# Substitutions in a nanobody against a Verticillium protein

The target is a glyoxalase/fosfomycin resistance/dioxygenase domain-containing protein from Verticillium.

Target sequence: MSTKPTFFINASTSSPEEAKVFYTALGFTPAEWCDVPTTKALILPAPNEKICLMIHAVDCFKKFIPPDATVADTAKTNETLLTIAVNSRDEVDALLAKAVAAGGKSDPYTMKDHGAEMGMYVRSFTDLDGHLWEAFFMDWQKTE

Starting nanobody, numbered sequentially along the chain: EVQLVESGGGLVQAGGSLRLSCVASGITLSEFLNAWYRQPPGNERDWVATIFRTIPYYADSVKGRFTVSRDNAKNTLYLQMNSLEPEDTATYYCWDFINEIWGQGTLVTVSS

Backbone model:
């Protein structure tokens, strides 16, 4: 049985087409039922296939929020940090390498000793709009 | 039995209009994400329109001519098709994302 998204993240972008290229390079899968100039549906890569990123041009995103609300400028402000788990340290590093190769920024801030003593390996990146992501791996075998 | 049933297809002249209906039975339409697809004779199934929550999205080939809508009280998805062209000739299918089901299709033939 194929896995399908049950959790949808709606975010804004200055360019849905450039966002599609960026996230596809990270292994996200564009969904044909919403692949248009104003919005891209992008299913996260394994093991996170139940999550779909709906990334909208600003004018489209405004239709999802109250009429008097403004759309955040993620190049200048941050409201949300999206953190995903992966299966190894190598997968964390691979995702970061893909993000940089696609034009994102790796490690936009320094995270000194963040969870390392508990077996956590964490790195962060931004997409082309400044949306902030973290990828982490937790080595549960370090509990001894 | 759980199914989606399309209706409203038929023969229409170019420039005409048709309204397709997709009625769910045995289930409630998810009210979250529904779509219309079409399969032209001898071709693969193509995406036509999506309604995500309340926001519609359209393939370039139908934008400005087709309108997708949902009537939750009637458990029905609609596709209003205006300014029909011979290239719109196809069997039209509705799809419900959450329940993972397709309808059986309704044939639309647009004559020149």

All structures and binding effects described here come from computation, and none has been measured.

## F32W, T50I and Y57F

What happens when the binder takes F32W in CDR1 together with T50I and Y57F in CDR2? Predicted binding is far weaker, and the starting design remains the current lead.

In that lead, binder F32 rests against target F8, T50 hydrogen-bonds to the backbone of target W33, and Y57 hydrogen-bonds to target T39. The variant enlarges one ring and removes both hydroxyls. It cannot be placed reliably on the target, so the damaging substitution is unknown.

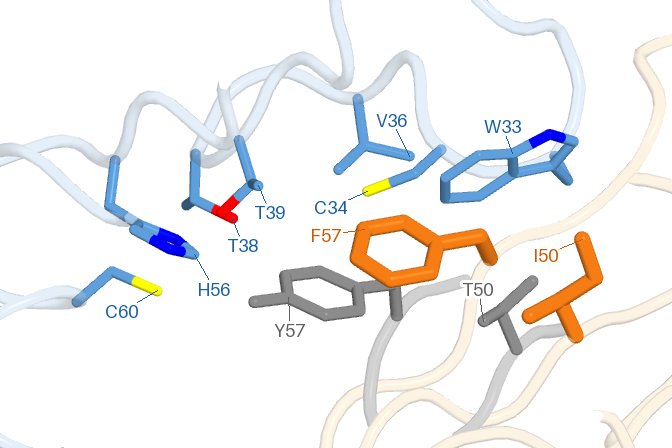
Y57F and T50I near target W33, C34, V36 and T39, with old side chains in gray, new ones in orange and target residues in blue. Only one of the repeated predictions is pictured each time, with dashes for its possible hydrogen bonds; the discussion ignores those that don't recur across predictions.

## F32Y, F52L and Y58H

How does the binder fare with F32Y, F52L and Y58H? It scores far below the current lead and has no dependable pose.

Binder F52, in CDR2, normally lies against target F8, M54 and F64, whereas its neighbor Y58 only grazes target V36. Leucine keeps the hydrophobic character of position 52 but lacks a broad, flat face, which may matter beside two aromatic rings.

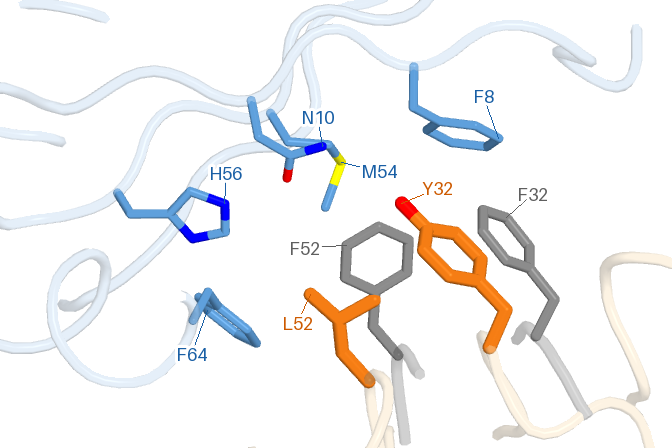
F52L and F32Y with target F8, M54 and F64.

## F32W and F52H

What if F32W is paired with F52H? The variant is predicted to bind much more weakly, with its position on the target unresolved.

Both original phenylalanines touch target F8. The replacements are still aromatic, but tryptophan is bulkier and histidine is smaller and more polar. A ring alone is apparently not enough at one or both sites.

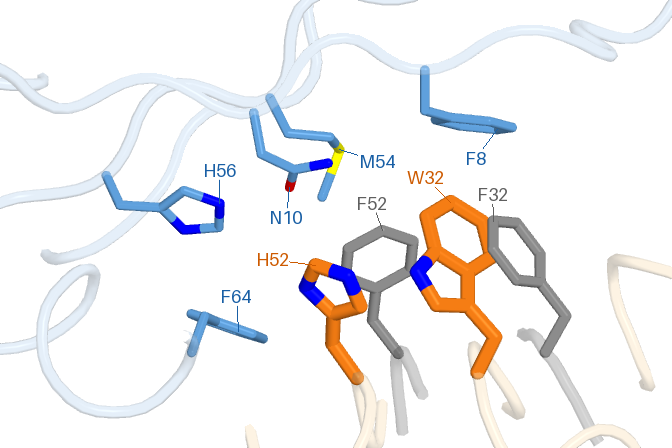
F52H and F32W with target F8, N10, M54 and F64.

## Y57L and Y58K

What do the adjacent CDR2 substitutions Y57L and Y58K do? Predicted binding becomes far weaker, and no trustworthy complex emerges.

Binder Y57 covers target C34, V36 and T39. Leucine offers neither its ring nor its hydrogen bond, and lysine adds a charge next door. Since Y58 had so little contact, position 57 is the likelier cause, though the two are not separated.

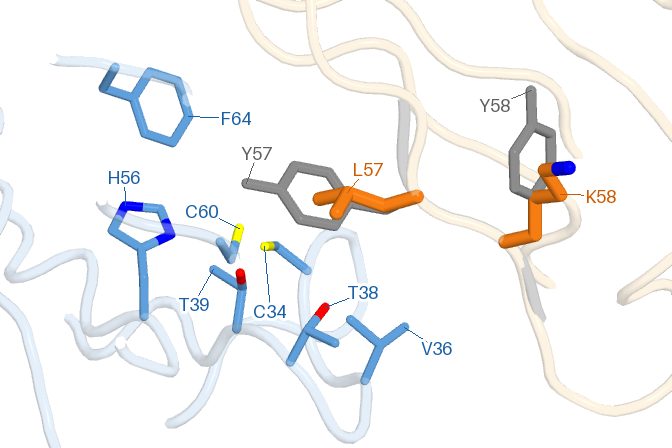
Y57L and Y58K with target C34, V36 and T39.

## F32H, T50V and E100T

Where do F32H, T50V and the CDR3 substitution E100T leave the design? It scores far below the current lead, and its binding mode is uncertain.

Valine has nearly the shape of threonine but lacks the hydroxyl that could bond to the backbone of target W33. Meanwhile, histidine makes the partner of target F8 more polar, and E100T removes an acidic side chain from beside target K4. Any of these could contribute.

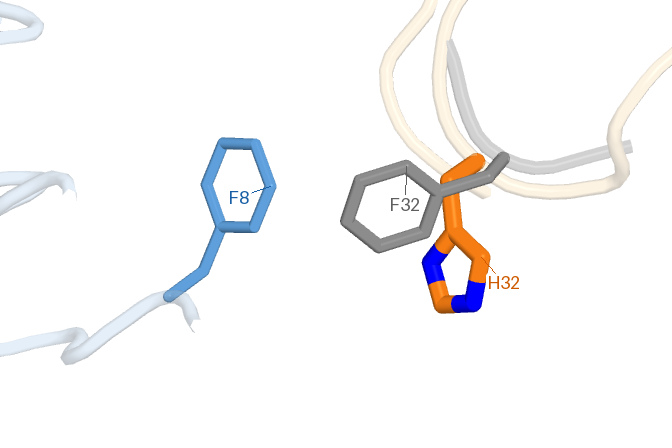
F32H beside target F8, with the variant laid onto the earlier design's pose.

## T50I, Y57D and I98V

What follows from T50I, Y57D and I98V? The variant is predicted to bind far more weakly and finds no convincing placement.

Position 50 again loses its hydroxyl, and aspartate puts a short, charged group where a ring lay over target C34 and V36. Binder I98, in CDR3, bonds to target K4 through its backbone, which valine could also do, so the CDR2 substitutions are the more plausible culprits.

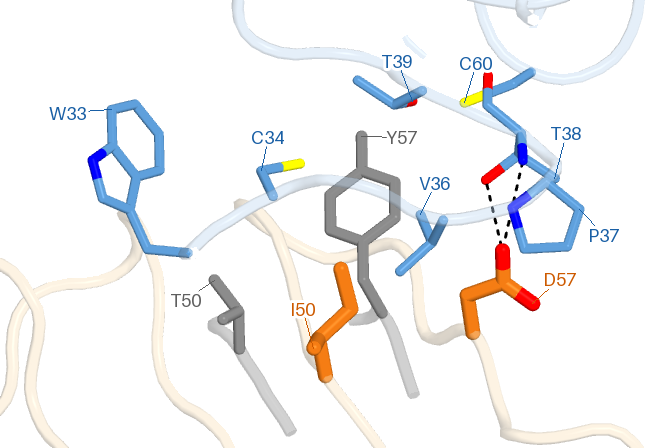
Y57D and T50I with target W33, C34, V36 and T39.

## Y57F and F97H

How does Y57F behave alongside F97H in CDR3? Predicted binding is stronger, and this variant becomes the current lead.

Binder F57 gives up the hydrogen bond to target T39 but still touches C34, V36 and T39, and now reaches C60. Binder H97 keeps the old ring's contacts with target K4, P5 and F8 while adding a hydrogen bond to the P5 backbone, something phenylalanine's side chain cannot make. In the framework, binder W47 also gains a bond to the backbone of target W33.

The credit belongs to the pair, but the T39 hydrogen bond is evidently dispensable here.

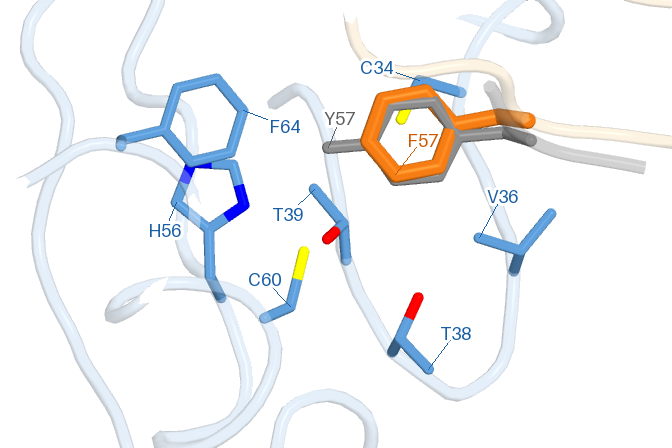
Y57F with target C34, V36, T39 and C60.

## F52L, R53F and H97I

What is the effect of F52L, R53F and H97I? The variant scores far below the current lead, with no reliable pose.

Isoleucine cannot supply the histidine's bond to target P5, and leucine again takes the ring away from target F8, M54 and F64. Binder R53, in CDR2, had leaned on F64, and offering that residue a phenylalanine instead does not rescue the combination.

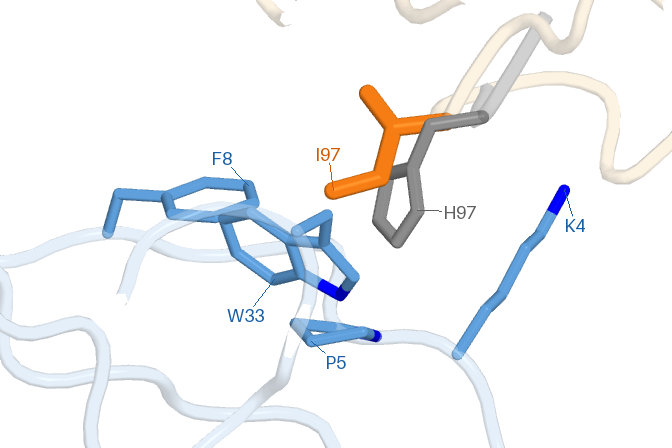
H97I with target K4, P5, F8 and W33.

## R53Y, F57Y and H97L

How do R53Y, F57Y and H97L compare with the current lead? Predicted binding is much weaker.

Binder Y53 still meets target F64, and Y57 regains the bond to T39 while losing C60. Binder L97 touches only target F8, giving up K4, P5 and the backbone bond. Elsewhere, binder W47 loses its bond to target W33, T50 no longer nestles against that residue, and F52 leaves target F8. This spread of losses suggests that H97 may help seat the wider interface.

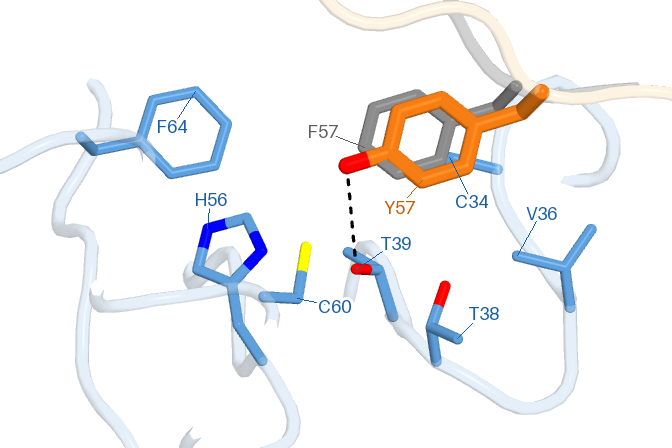
F57Y with target C34, V36, T39 and C60.

## F32Y and R53W

What about F32Y with R53W? This pair is predicted to bind more weakly than the current lead.

Binder Y32 keeps the contact with target F8, but its hydroxyl gains no bond. W53, despite its size, only brushes target F64. Arginine's long, flexible chain may settle against that ring more easily than a rigid tryptophan can.

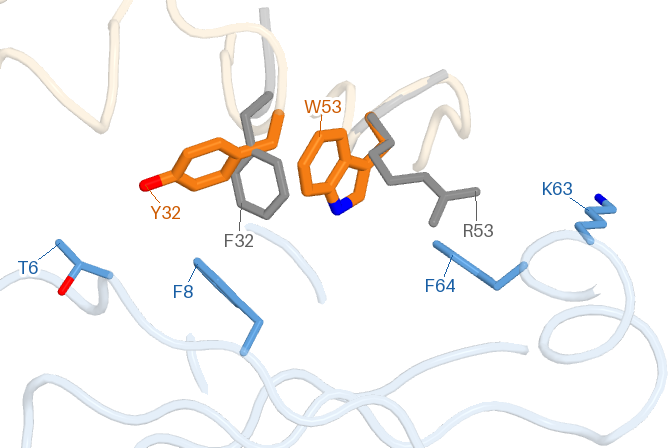
F32Y and R53W with target T6, F8, K63 and F64.

## F52M, Y58W and E100Q

What comes of F52M, Y58W and E100Q? Predicted binding is far weaker, and the complex is left poorly defined.

In the current lead, binder E100 forms a salt bridge with target K4, which neutral glutamine cannot reproduce. Methionine swaps the ring facing target F8, M54 and F64 for a flexible chain, and tryptophan adds bulk at the margin. The loss cannot be assigned to any one of them.

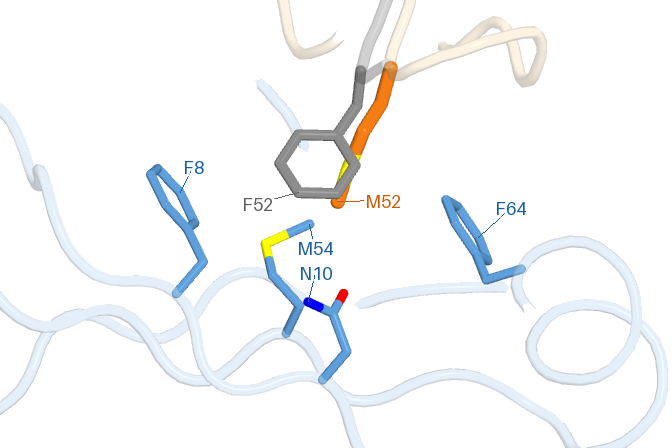
F52M with target F8, N10, M54 and F64.

## F32P, F52Y and I55L

How does the design respond to F32P, F52Y and I55L? It scores below the current lead.

Binder Y52 retains target F8, M54 and F64 and adds a hydrogen bond to N10. However, L55 in CDR2 touches only target F64, where isoleucine also reached K63, and binder F57 loses target C60. P32 still meets target F8, though proline may strain CDR1. A new hydrogen bond can thus appear in a variant that loses overall.

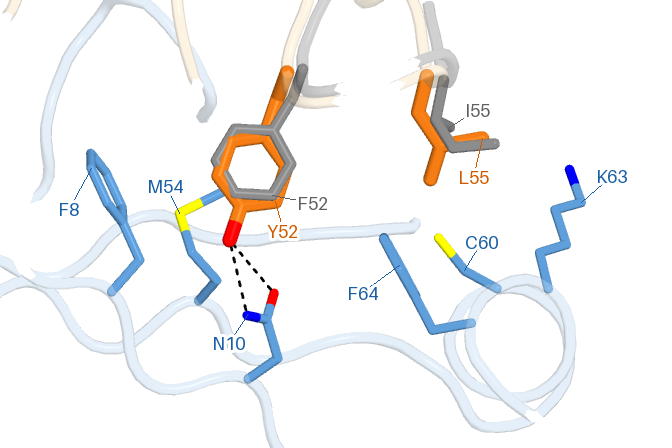
F52Y and I55L with target N10, M54, K63 and F64.

## T54S and I98L

What changes with T54S in CDR2 and I98L in CDR3? The variant is predicted to bind more tightly and takes over as the current lead.

Neither threonine nor serine at binder position 54 has a lasting contact with the target, and L98 makes the same backbone bond to target K4 as I98 did. These contacts do not explain the gain. Both substitutions remove a branch next to the backbone, which might let the loops settle more comfortably.

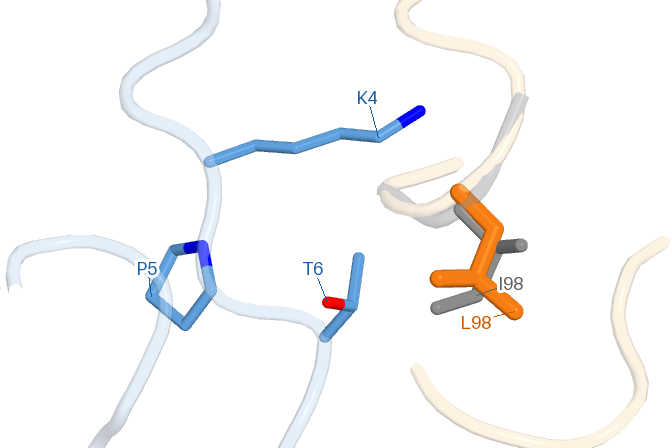
I98L with target K4, P5 and T6.

## L33Q, T50L and F52L

What happens with L33Q, T50L and F52L? Predicted binding is far weaker, and no clear docking arrangement remains.

Binder L33, in CDR1, touches both F8 and W33 of the target, an aromatic setting that probably suits leucine better than polar glutamine. The other substitutions again remove the hydroxyl at 50 and the ring at 52, so all three disturb the center of the interface.

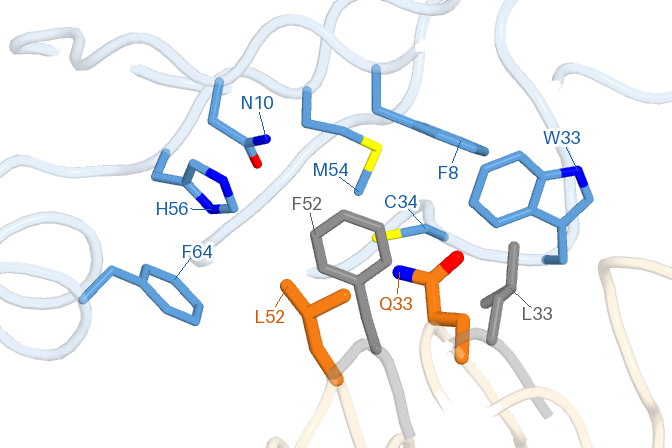
F52L and L33Q with target F8, W33, M54 and F64.

## F32Y, F57Y and L98I

Where does the combination of F32Y, F57Y and L98I land? It scores far below the current lead, without a credible pose.

Two substitutions restore starting residues: one at 57, where phenylalanine now touches target C34, T39 and C60, and one at 98, which bonds to target K4. The third adds a hydroxyl beside target F8. Undoing parts of earlier gains may contribute, but the contacts do not explain so large a loss.

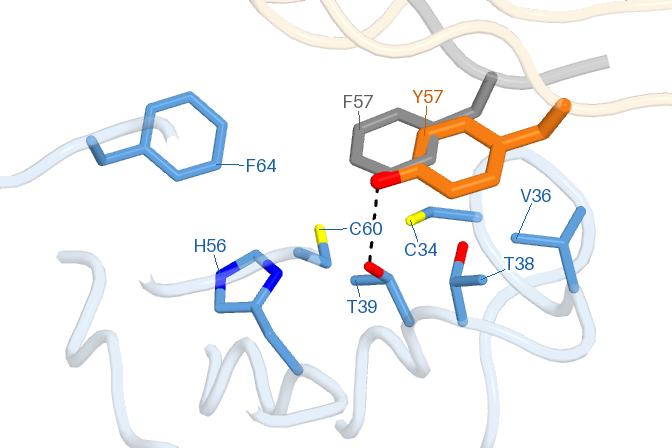
F57Y with target C34, V36, T39 and C60.

## F32D, R53T and I55L

How do F32D, R53T and I55L perform together? The variant is predicted to bind much more weakly.

Binder D32 no longer holds target F8, the short T53 scarcely reaches target F64, and L55 again loses target K63. Binder F57 trades target C60 for V36, and binder W47 loses its bond to target W33. Small polar side chains appear to be poor partners for the target's two phenylalanines.

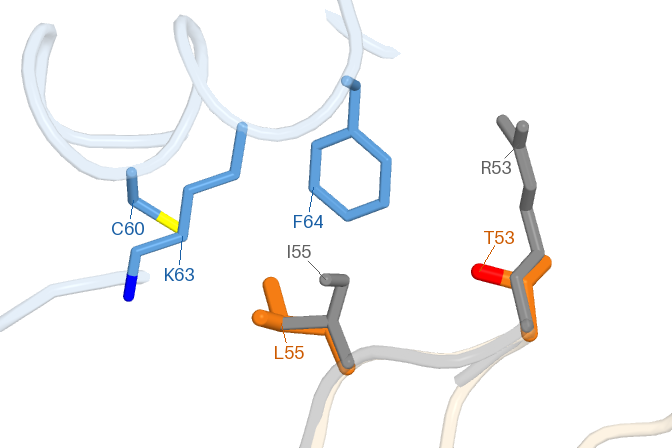
I55L and R53T with target C60, K63 and F64.

## N34T, F52Y and E100D

What results from N34T in CDR1, combined with F52Y and E100D? Predicted binding is stronger, making this the current lead.

Binder Y52 again keeps target F8, M54 and F64 while bonding to N10, this time with F32 and I55 intact. Binder position 34 has no persistent target contact before or after. D100 stays against target K4, although the salt bridge is gone, as is the backbone bond from binder L98. The tyrosine offers the most visible explanation, but it is never tested alone.

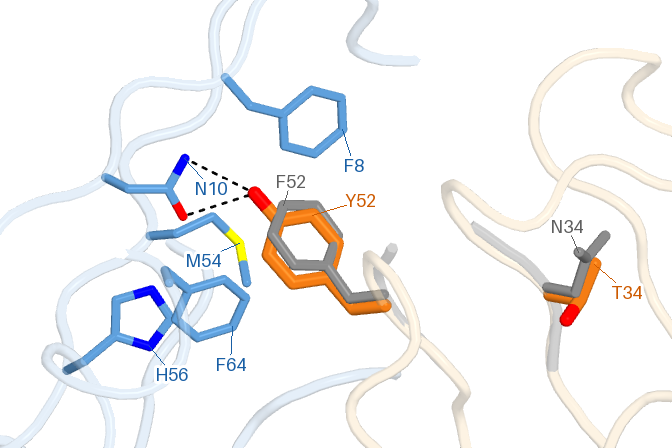
F52Y and N34T with target F8, N10, M54 and F64.

## L33T, I55T and D100S

What do L33T, I55T and D100S bring? The variant scores far below the current lead and cannot be positioned with any certainty.

The threonines shorten the hydrophobic side chains that met target F8 and W33, and target K63 and F64. Serine removes the negative charge beside target K4. Several contacts are probably undermined at once.

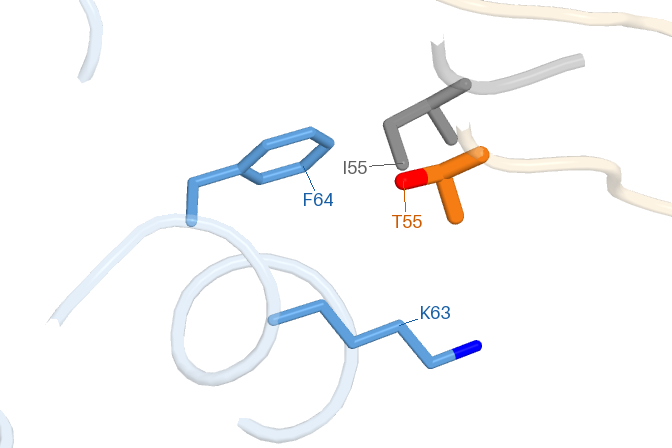
I55T with target K63 and F64.

## What the predictions favor for this target

The best design carries N34T, F52Y, T54S, Y57F, F97H, I98L and E100D. It is predicted to bind far more tightly than the starting nanobody, with a confidently modelled interface.

Final sequence: EVQLVESGGGLVQAGGSLRLSCVASGITLSEFLTAWYRQPPGNERDWVATIYRSIPFYADSVKGRFTVSRDNAKNTLYLQMNSLEPEDTATYYCWDHLNDIWGQGTLVTVSS

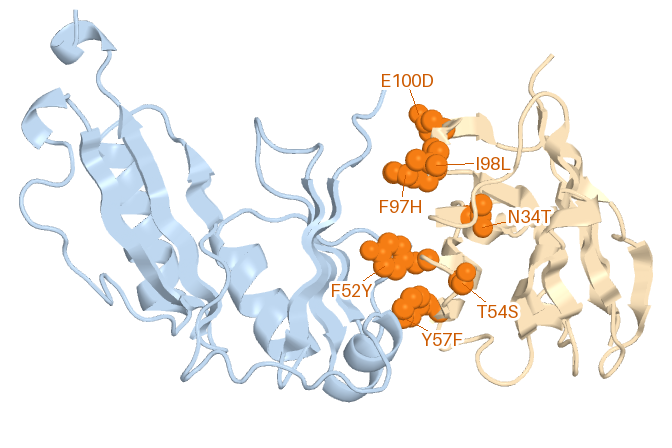
The whole final complex, with the target in pale blue, the binder in pale orange and side chains that differ from the start as orange spheres.

The predictions favor covering the target's aromatic residues with well-fitted hydrophobic side chains. Binder F32 and L33 meet target F8, while binder L33, W47, T50 and W95 surround target W33. Binder R53 and I55 lie against target F64, and a phenylalanine at 57 spans target C34, T39 and C60.

Polar groups are favored where they have a partner. Tyrosine at 52 covers target F8, M54 and F64 while bonding to N10, and histidine at 97 combines ring contacts with a bond to the target's P5 backbone. Binder T50 and W47 bond to the backbone of target W33, and framework Y37 bonds to target E32. An acidic residue at 100 sits beside target K4, though a salt bridge is not required.

The predictions argue against replacing F32, L33, R53 or I55, removing the hydroxyl at 50, putting leucine, methionine or histidine at 52, using aliphatic residues at 97, or losing the ring at 57. Every variant combined substitutions, so these preferences are patterns across variants, and the share of any single residue remains an inference.